Target, a co-chaperone protein HscB homolog from Sutterellaceae (possibly a single domain of it): MAQNAFTLLSLPAVFALSEDKVEEAWRRAIALVHPDKFASRPAAERRVAEQWAGRINEARDALIDPVSRATLLLQNAGVDVGRETDTRMPGDFLMQQMMWREALEDADGDTDKIERLTTEVQASRDELIAQLTRLIDVEHDFDGARSQVRRLMFIEKLLKEIHRAGSTAAAL

Starting nanobody, numbered sequentially along the chain: QVQLQESGGGLVQAGGSLRLSCVASGRTISDLSIVWFRQAPGKERKFVAAIWMGATFYAESVKGRFTISRDNAKNTVHLQMNSLKPEDTAVYYCHSLDFTSSPSYWGKGTQVTVSS

Predicted structure:
């Protein structure tokens, strides 16, 4: 699965891949198995092409998201990131998460406060992305990258919660 | 014109192993989706495994026991078959599927017989 996703899209097995690059690779690959190309082909060949199309779509989904992408890279190196439902965090990061979630609650739909919180959490996300790029692509320190991937998981979840709160506030 | 030639079939006892090869000529195998099918006596041809662009997938009945691989230098695809069962008895066919243009091709098949 993990190695297959990169090779199937003809992408390097690196963390530093933009969404645009993944989307472009996906478009090239999916075009090869487009149903129009197989309309007159035997059923067995059409079924194989459909299976490849499904796997090409799965590869895009796995690589477009930085958490999924990093998780696959670490799996290739034998490092298990763990599940999102595992709530264990380093103490300093746990405190930071609690502070951000309290700030979101205290914002109480105030769009200016929500926007400032988004900016702060996004800056932390950008730092994690830069750290993961170094750890995975330059240093090949996959054990060291594990905790940073987990931090990114929690930050991505928080950003979704902040986005939902902002969308509800703007509607009112 | 693509030509595919299978080899490596034979008679083996249950639990044994065989390694099938599919050698392509006329085209570079790295650009092709190579698919193994098998056909048991009186049955229709069934999908076994496929490889394309370094990615693979398998029929559920062979997953964990069979491994498909490609040797680009020899223009060859292999099917490593381990933990063979009598149910694996069939003629195994190599099939090339070119997603970019040309017609597909079938090999002539190689017999695999697994005795209990």
């Amino acid at each position: 699965m993990a190695q297959n996703a990169f090779t199937l899209l003809s992408l390097p097995a690196v963390f530093a891949l933009s969404e645009d690059k993944v989307e472009e690779a996906w478009r090239r690959a999916i075009a090869l198995v487009h149903p129009d190309k197989f309309a007159s082909r035997p059923a067995a060949e059409r079924r194989v092409a459909e299976q490849w199309a499904g796997r090409i779509n799965e590869a895009r989904d796995a690589l477009i998201d930085p958490v999924s992408r990093a998780t696959l890279l670490l799996q290739n190196a034998g490092v298990d990131v763990g599940r999102e439902t595992d709530t264990r965090m380093p103490g300093d990061f746990l405190m930071q998460q609690m502070m951000w979630r309290e700030a979101l609650e205290d914002a109480d739909g105030d769009t200016d406060k929500i926007e400032r919180l988004t900016t702060e959490v996004q800056a932390s996300r950008d730092e994690l992305i830069a750290q993961l790029t170094r750890l995975i692509d330059v240093e090949h320190d996959f054990d060291g990258a594990r905790s940073q991937v987990r931090r990114l998981m929690f930050i991505e979840k928080l950003l979704k919660e902040i986005h939902r709160a902002g969308s509800t506030a703007a509607a009112l | 014109q693509v030509q595919l030639q299978e080899s490596g079939g034979g008679l083996v006892q249950a639990g044994g192993s065989l390694r099938l090869s599919c050698v392509a000529s006329g085209r570079t195998i790295s650009d092709l989706s190579i698919v193994w099918f098998r056909q048991a006596p009186g049955k229709e041809r069934k999908f076994v495994a496929a490889i394309w662009m370094g990615a693979t997938f398998y029929a559920e009945s062979v997953k964990g026991r069979f491994t498909i691989s490609r040797d680009n230098a020899k223009n060859t695809v292999h099917l490593q078959m381990n933990s063979l069962k009598p149910e694996d008895t069939a003629v195994y066919y190599c099939h090339s599927l070119d997603f970019t243009s040309s017609p597909s091709y079938w090999g002539k098949g190689t017999q695999v017989t697994v005795s209990s």

All structures and changes in binding described here are computed predictions, and none has been measured.

## Design 1: A50W

With A50W, the binder is predicted to bind the target far less readily. In the parent sequence, Ala50 of CDR2 rests against the target's Trp52. With tryptophan in its place, no reliable pose emerges. The likely reason is that a space suited to a methyl group cannot take an indole ring.

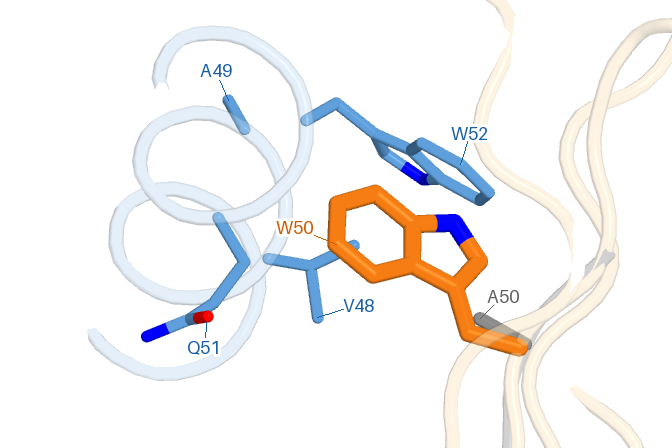
A50W laid onto the parent's pose, with the old side chain in gray, the new one in orange and target residues Val48, Ala49, Gln51 and Trp52 in blue. Only one of the repeated predictions is pictured each time, with dashes for its possible hydrogen bonds; a bond that most other predictions lack is treated as absent in the text.

## Design 2: S33N

Carrying S33N, the binder is impaired in predicted binding relative to the parent sequence. Ser33, in CDR1, hydrogen-bonds to the target's Trp52. Asparagine can also form hydrogen bonds, but this complex cannot be placed with confidence. Its longer side chain may put the polar atoms in the wrong spot.

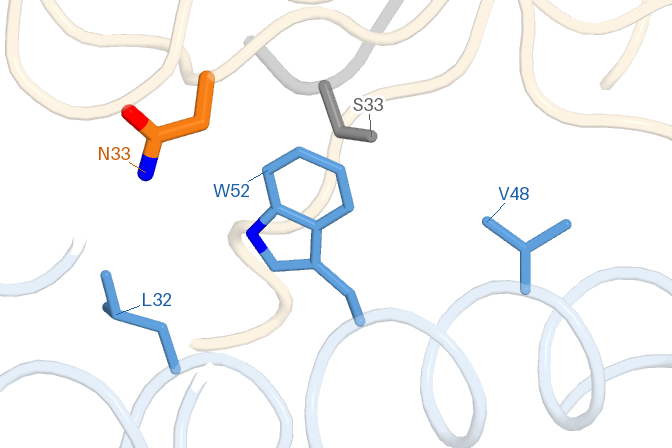
S33N with target residues Leu32, Val48 and Trp52.

## Design 3: A55G

Modelled binding after A55G is much weaker. Ala55, in CDR2, lies against the target's Asn4, Leu8 and Trp52, whereas the glycine design has no dependable pose. Removing the methyl group probably costs close packing and may also loosen the loop.

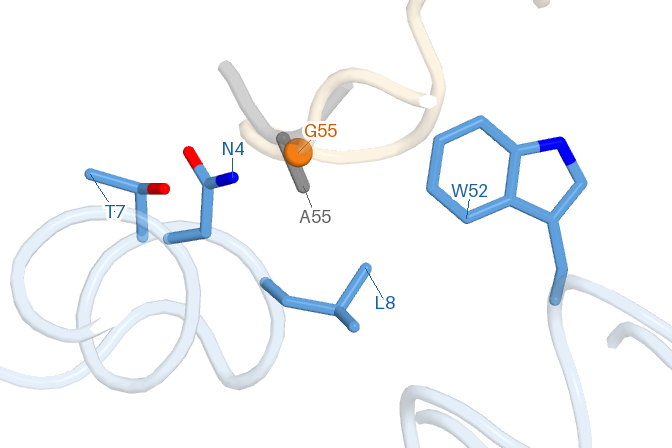
A55G laid onto the parent's pose, with target residues Asn4, Thr7, Leu8 and Trp52.

## Design 4: S101T

With S101T included, the binder is expected to track the parent sequence closely. Ser101, in CDR3, only grazes the target's Arg41, and threonine makes no lasting contact with the target. The position seems too peripheral for an added methyl group to matter, and the swap is not kept.

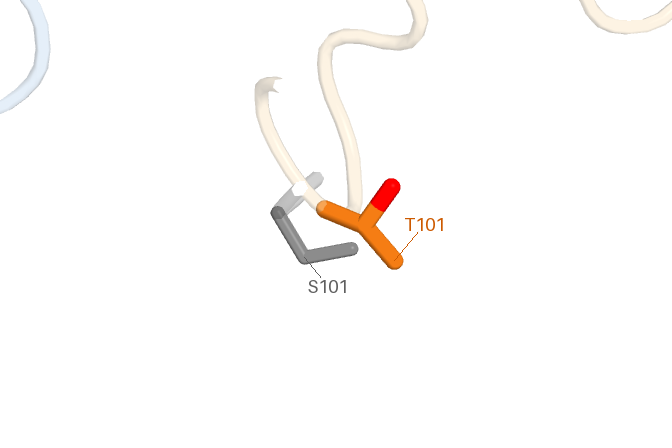
S101T, with no target residue near enough to be drawn.

## Design 5: S33V

Placing S33V in the binder greatly weakens predicted binding. Valine lacks the hydroxyl with which Ser33 can hydrogen-bond to the target's Trp52, and the pose becomes uncertain. Since polar asparagine also loses ground, the site appears to depend on serine's small size as well as its polarity.

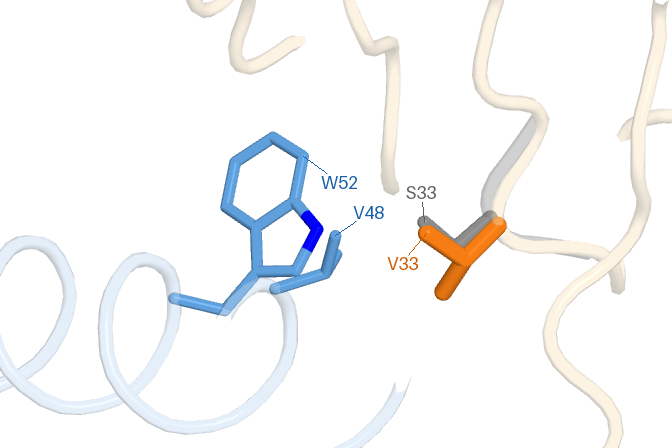
S33V laid onto the parent's pose, with target residues Val48 and Trp52.

## Design 6: A55F

The A55F binder is modelled as binding far less readily. No convincing pose is found with a phenyl ring where Ala55 meets the target's Asn4, Leu8 and Trp52. Together with the glycine result, this suggests a snug site that needs filling but has little spare room.

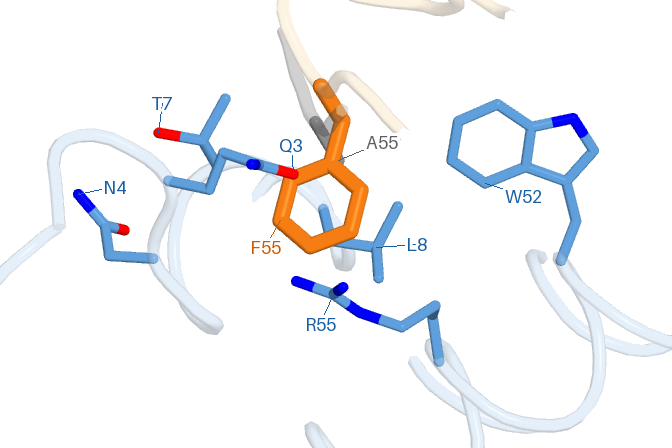
A55F with target residues Gln3, Asn4, Thr7, Leu8, Trp52 and Arg55.

## Design 7: W52I

Carrying W52I, the binder is severely impaired in predicted binding. Its own Trp52, in CDR2, spreads across a hydrophobic patch formed by the target's Leu8, Leu32, Val33, Trp52 and Ile56. The isoleucine design yields no trustworthy pose. Although hydrophobic, a short branched side chain presumably cannot cover the surface that the broad indole does.

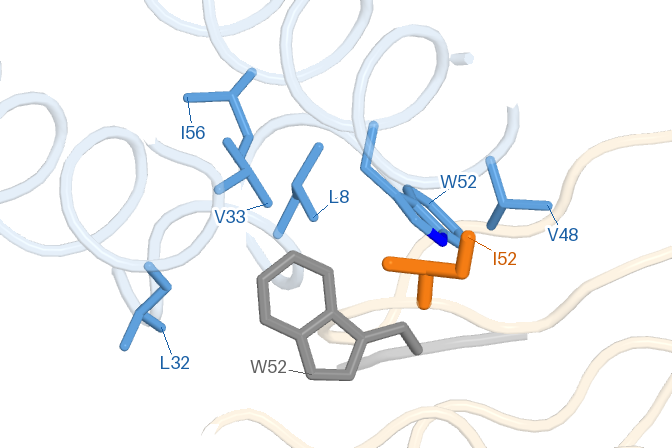
W52I laid onto the parent's pose, with target residues Leu8, Leu32, Val33, Val48, Trp52 and Ile56.

## Design 8: S33D

Computed binding after S33D is much weaker. Ser33's hydrogen bond to the target's Trp52 gives way to a complex with no reliable pose. A carboxylate is probably costly to strip of water in such hydrophobic surroundings. Amide, nonpolar and acidic replacements have now all fallen short of serine.

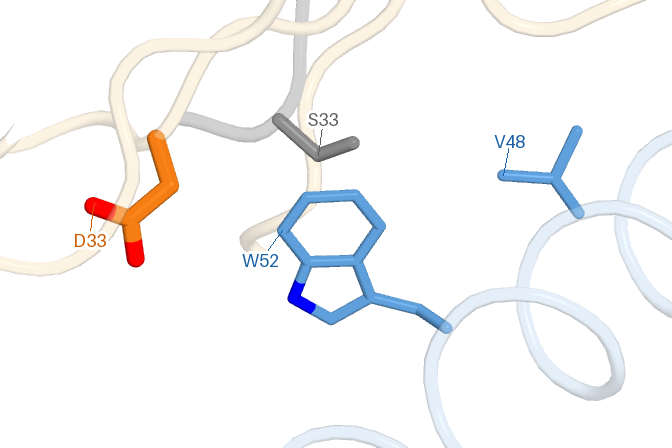
S33D with target residues Val48 and Trp52.

## Design 9: S102R

With S102R in place, the binder should, by prediction, stay level with the parent sequence. Ser102, in CDR3, makes a backbone hydrogen bond to the target's Arg41. Arginine instead brings a like charge close to that residue. The contacts do not explain why this costs so little, though flexible side chains may ease the repulsion. The swap is not kept.

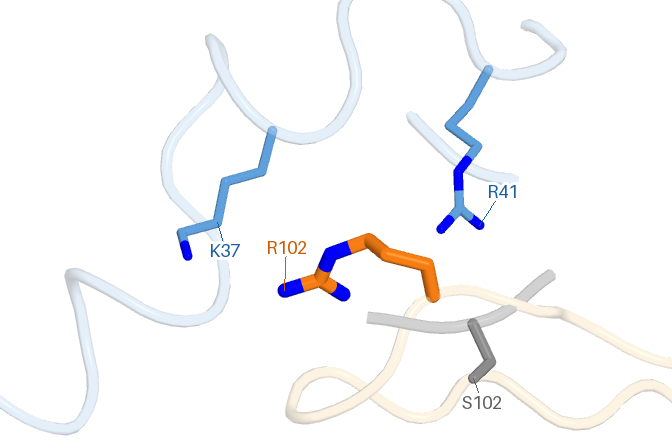
S102R with target residues Lys37 and Arg41.

## Design 10: I51P

Introducing I51P sharply weakens modelled binding. Ile51, in CDR2, only brushes the target's Trp52, yet proline leaves the pose unresolved. So slight a contact hardly accounts for the loss. More plausibly, proline removes a backbone NH and distorts the stretch that positions the binder's Ala50 and Trp52.

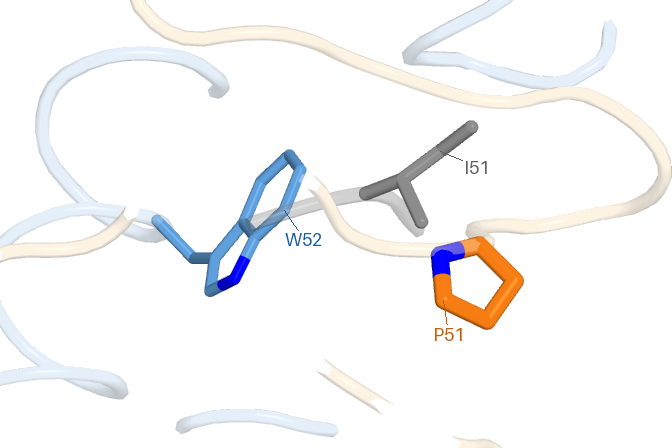
I51P with the target's Trp52.

## Design 11: T56E

With T56E, the binder is predicted to bind about as before. Thr56, in CDR2, makes glancing contact with the target's Asn4, Trp52 and Arg55. Glutamate still skims Asn4 and Trp52 but forms no salt bridge to Arg55. The side chain appears to contribute little, and threonine stays.

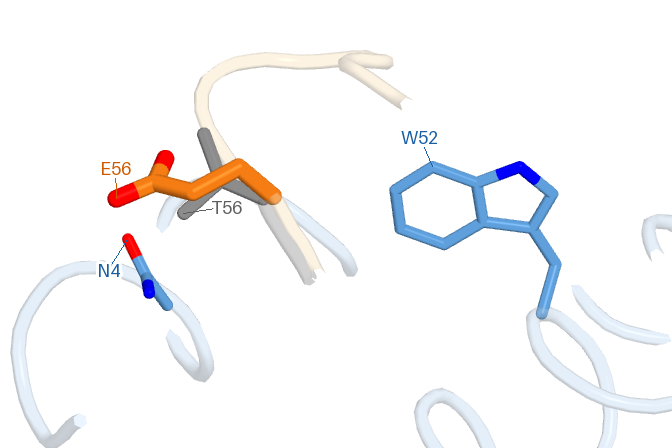
T56E with target residues Asn4 and Trp52.

## Design 12: F57L

Carrying F57L, the binder improves on the parent sequence in predicted binding. Phe57, in CDR2, sits against the target's Gln51, Trp52 and Arg55, and leucine keeps the same partners, so the contacts alone do not explain the gain. A smaller, more flexible hydrophobic side chain may settle more easily against this helix. This design becomes the parent sequence.

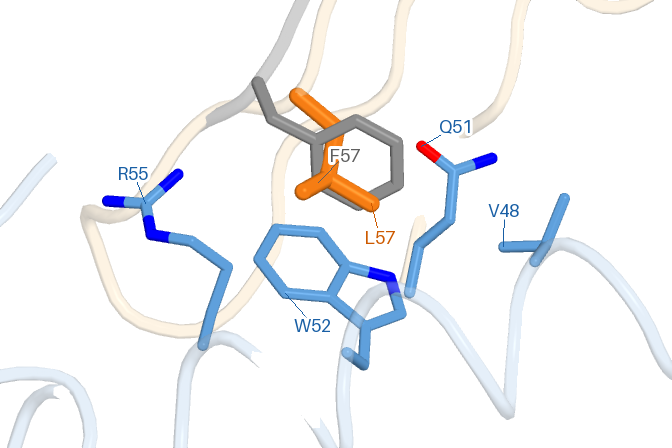
F57L with target residues Val48, Gln51, Trp52 and Arg55.

## Design 13: W52F

Predicted binding after W52F is weaker. Phenylalanine keeps the target's Leu8 and Trp52 but loses Leu32, Val33 and Ile56, which the binder's tryptophan reaches. The binder's Phe99 also loses contact with the target's Ala49. As with isoleucine, the smaller side chain seems unable to span the patch, although here a pose is retained.

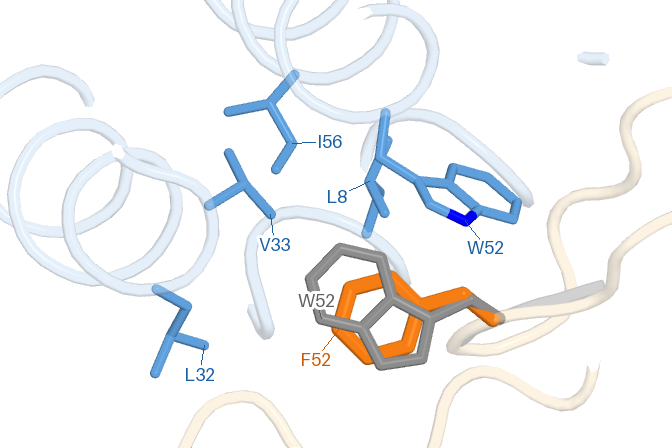
W52F with target residues Leu8, Leu32, Val33, Trp52 and Ile56.

## Design 14: S102Q

With S102Q included, the binder is expected to match the parent sequence closely. In this parent, Ser102 only just reaches the target's Arg41, while glutamine makes a backbone hydrogen bond to it. That bond brings no clear benefit, and with arginine also tolerated, the position looks permissive. Serine stays.

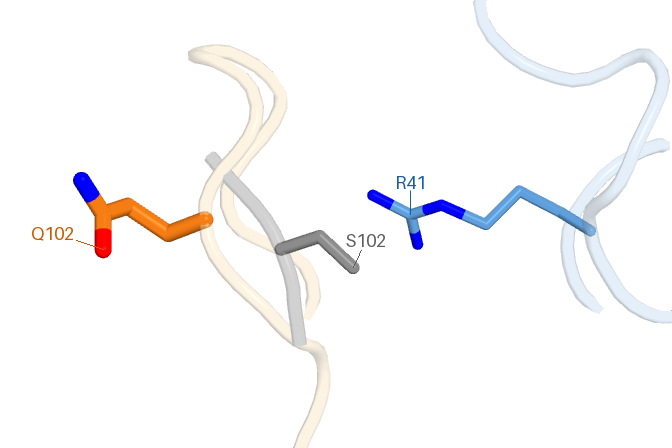
S102Q with the target's Arg41.

## Design 15: A50I

Putting A50I into the binder greatly weakens computed binding. Alanine fits against the target's Trp52, but isoleucine, like tryptophan before it, gives no credible pose. Even a moderately larger side chain appears to crowd this site.

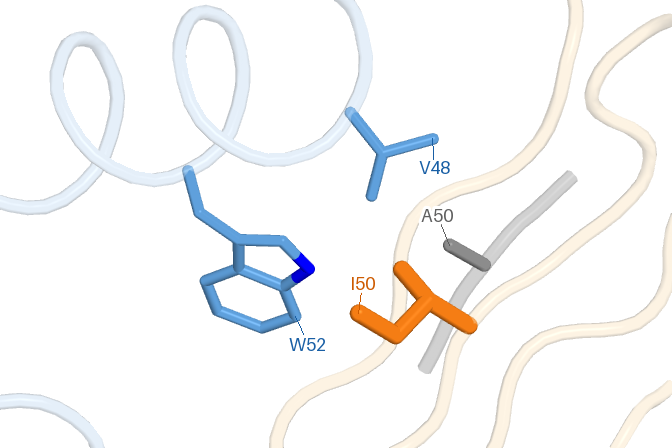
A50I with target residues Val48 and Trp52.

## Design 16: F99L

The F99L binder is predicted to bind less readily. Phe99, in CDR3, nestles among the target's Leu32, Val33, Phe38, Ala49 and Trp52. Leucine retains only Val33 and Phe38 of these and adds a backbone hydrogen bond to the target's Lys37. That bond apparently cannot make up for the ring's wider packing.

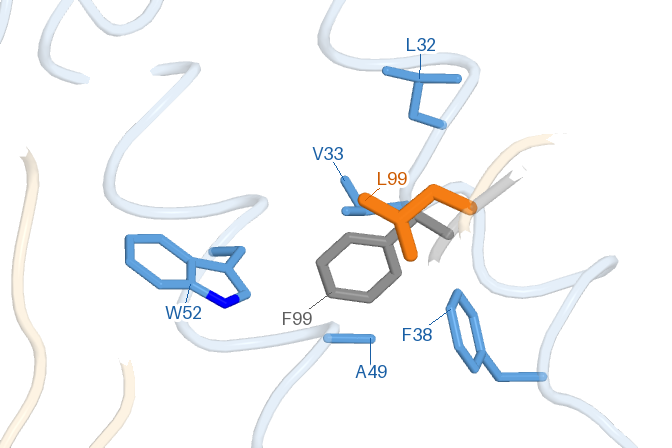
F99L with target residues Leu32, Val33, Phe38, Ala49 and Trp52.

## Design 17: L57Y

Carrying L57Y, the binder falls far behind the parent sequence in modelled binding. Tyrosine keeps the target's Gln51 and Arg55 but loses leucine's contact with Trp52.

The changes spread further. The binder's framework residues Phe37 and Phe47 come away from the target's Ala44 and Val48, respectively, and its Met53 loses a backbone hydrogen bond to the target's Thr7. The binder's Ser104 gains packing against the target's Glu45. This pattern suggests that the larger, hydroxyl-bearing ring shifts the whole binder, which fits leucine also outdoing phenylalanine here.

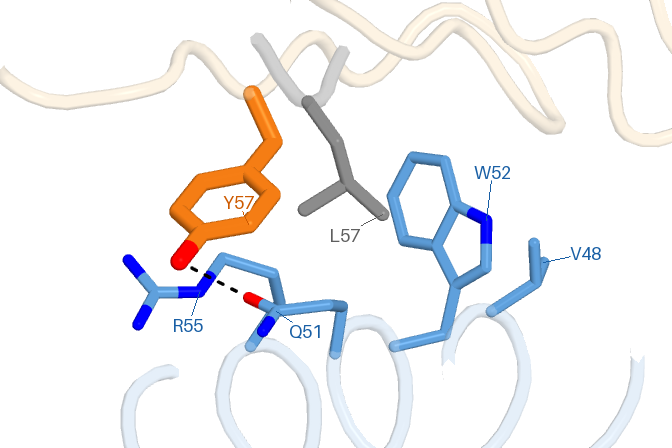
L57Y with target residues Val48, Gln51, Trp52 and Arg55.

## Design 18: M53R

Predicted binding after M53R is stronger. Met53, in CDR2, makes a backbone hydrogen bond to the target's Thr7 and lies against Leu8. Arginine preserves both and adds a hydrogen bond to the backbone of Leu8. Its aliphatic stem can stand in for methionine while its guanidinium group offers hydrogen-bond donors, which probably explains the gain. The swap is carried forward.

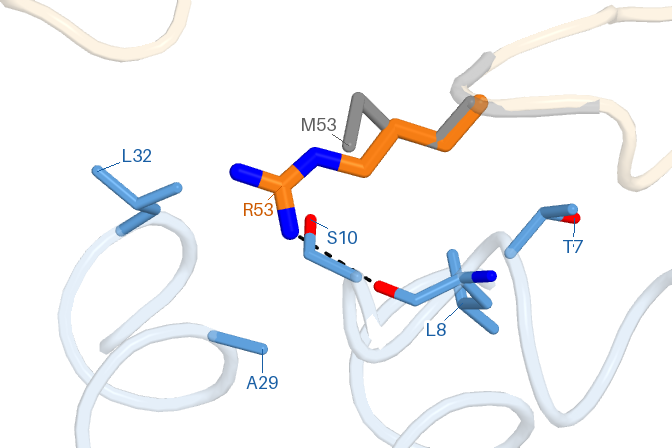
M53R with target residues Thr7, Leu8, Ser10, Ala29 and Leu32.

## What the target favors

The best design overall carries M53R/F57L. It is predicted to bind far better than the starting nanobody, with moderate confidence in the modelled interface.

Final sequence: QVQLQESGGGLVQAGGSLRLSCVASGRTISDLSIVWFRQAPGKERKFVAAIWRGATLYAESVKGRFTISRDNAKNTVHLQMNSLKPEDTAVYYCHSLDFTSSPSYWGKGTQVTVSS

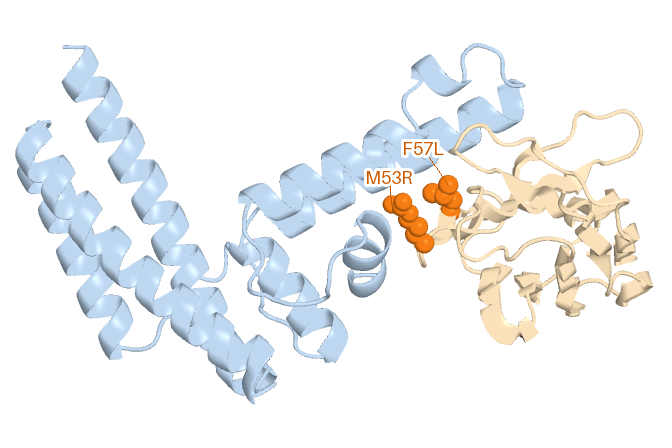
The final complex, with the target in pale blue, the binder in pale orange and the side chains changed by M53R/F57L as orange spheres.

The predictions favor a binder fitted closely around the target's Trp52. Large aromatics at binder positions 52 and 99 cover the hydrophobic surface beside it: tryptophan reaches Leu8, Leu32, Val33 and Ile56, and phenylalanine extends to Phe38 and Ala49. The binder's Ser33, Ala50 and Ala55 fit directly against the target's Trp52, with serine supplying a hydrogen bond. Leucine is preferred at binder position 57, against Gln51, Trp52 and Arg55, and arginine at 53, where it can hydrogen-bond to the backbone of Leu8.

The binder's Val35, Phe37, Phe47 and Leu97 add packing along the target's Ala44, Glu45 and Val48, and its His95 and Ser104 hydrogen-bond to Glu45. These positions are not varied, so their preferences remain open. Binder positions 56, 101 and 102 tolerate the swaps tried without a clear gain.

In the binder, the predictions argue against shrinking the aromatics at 52 and 99, enlarging 33, 50 or 55, and placing glycine at 55, proline at 51 or an aromatic ring at 57.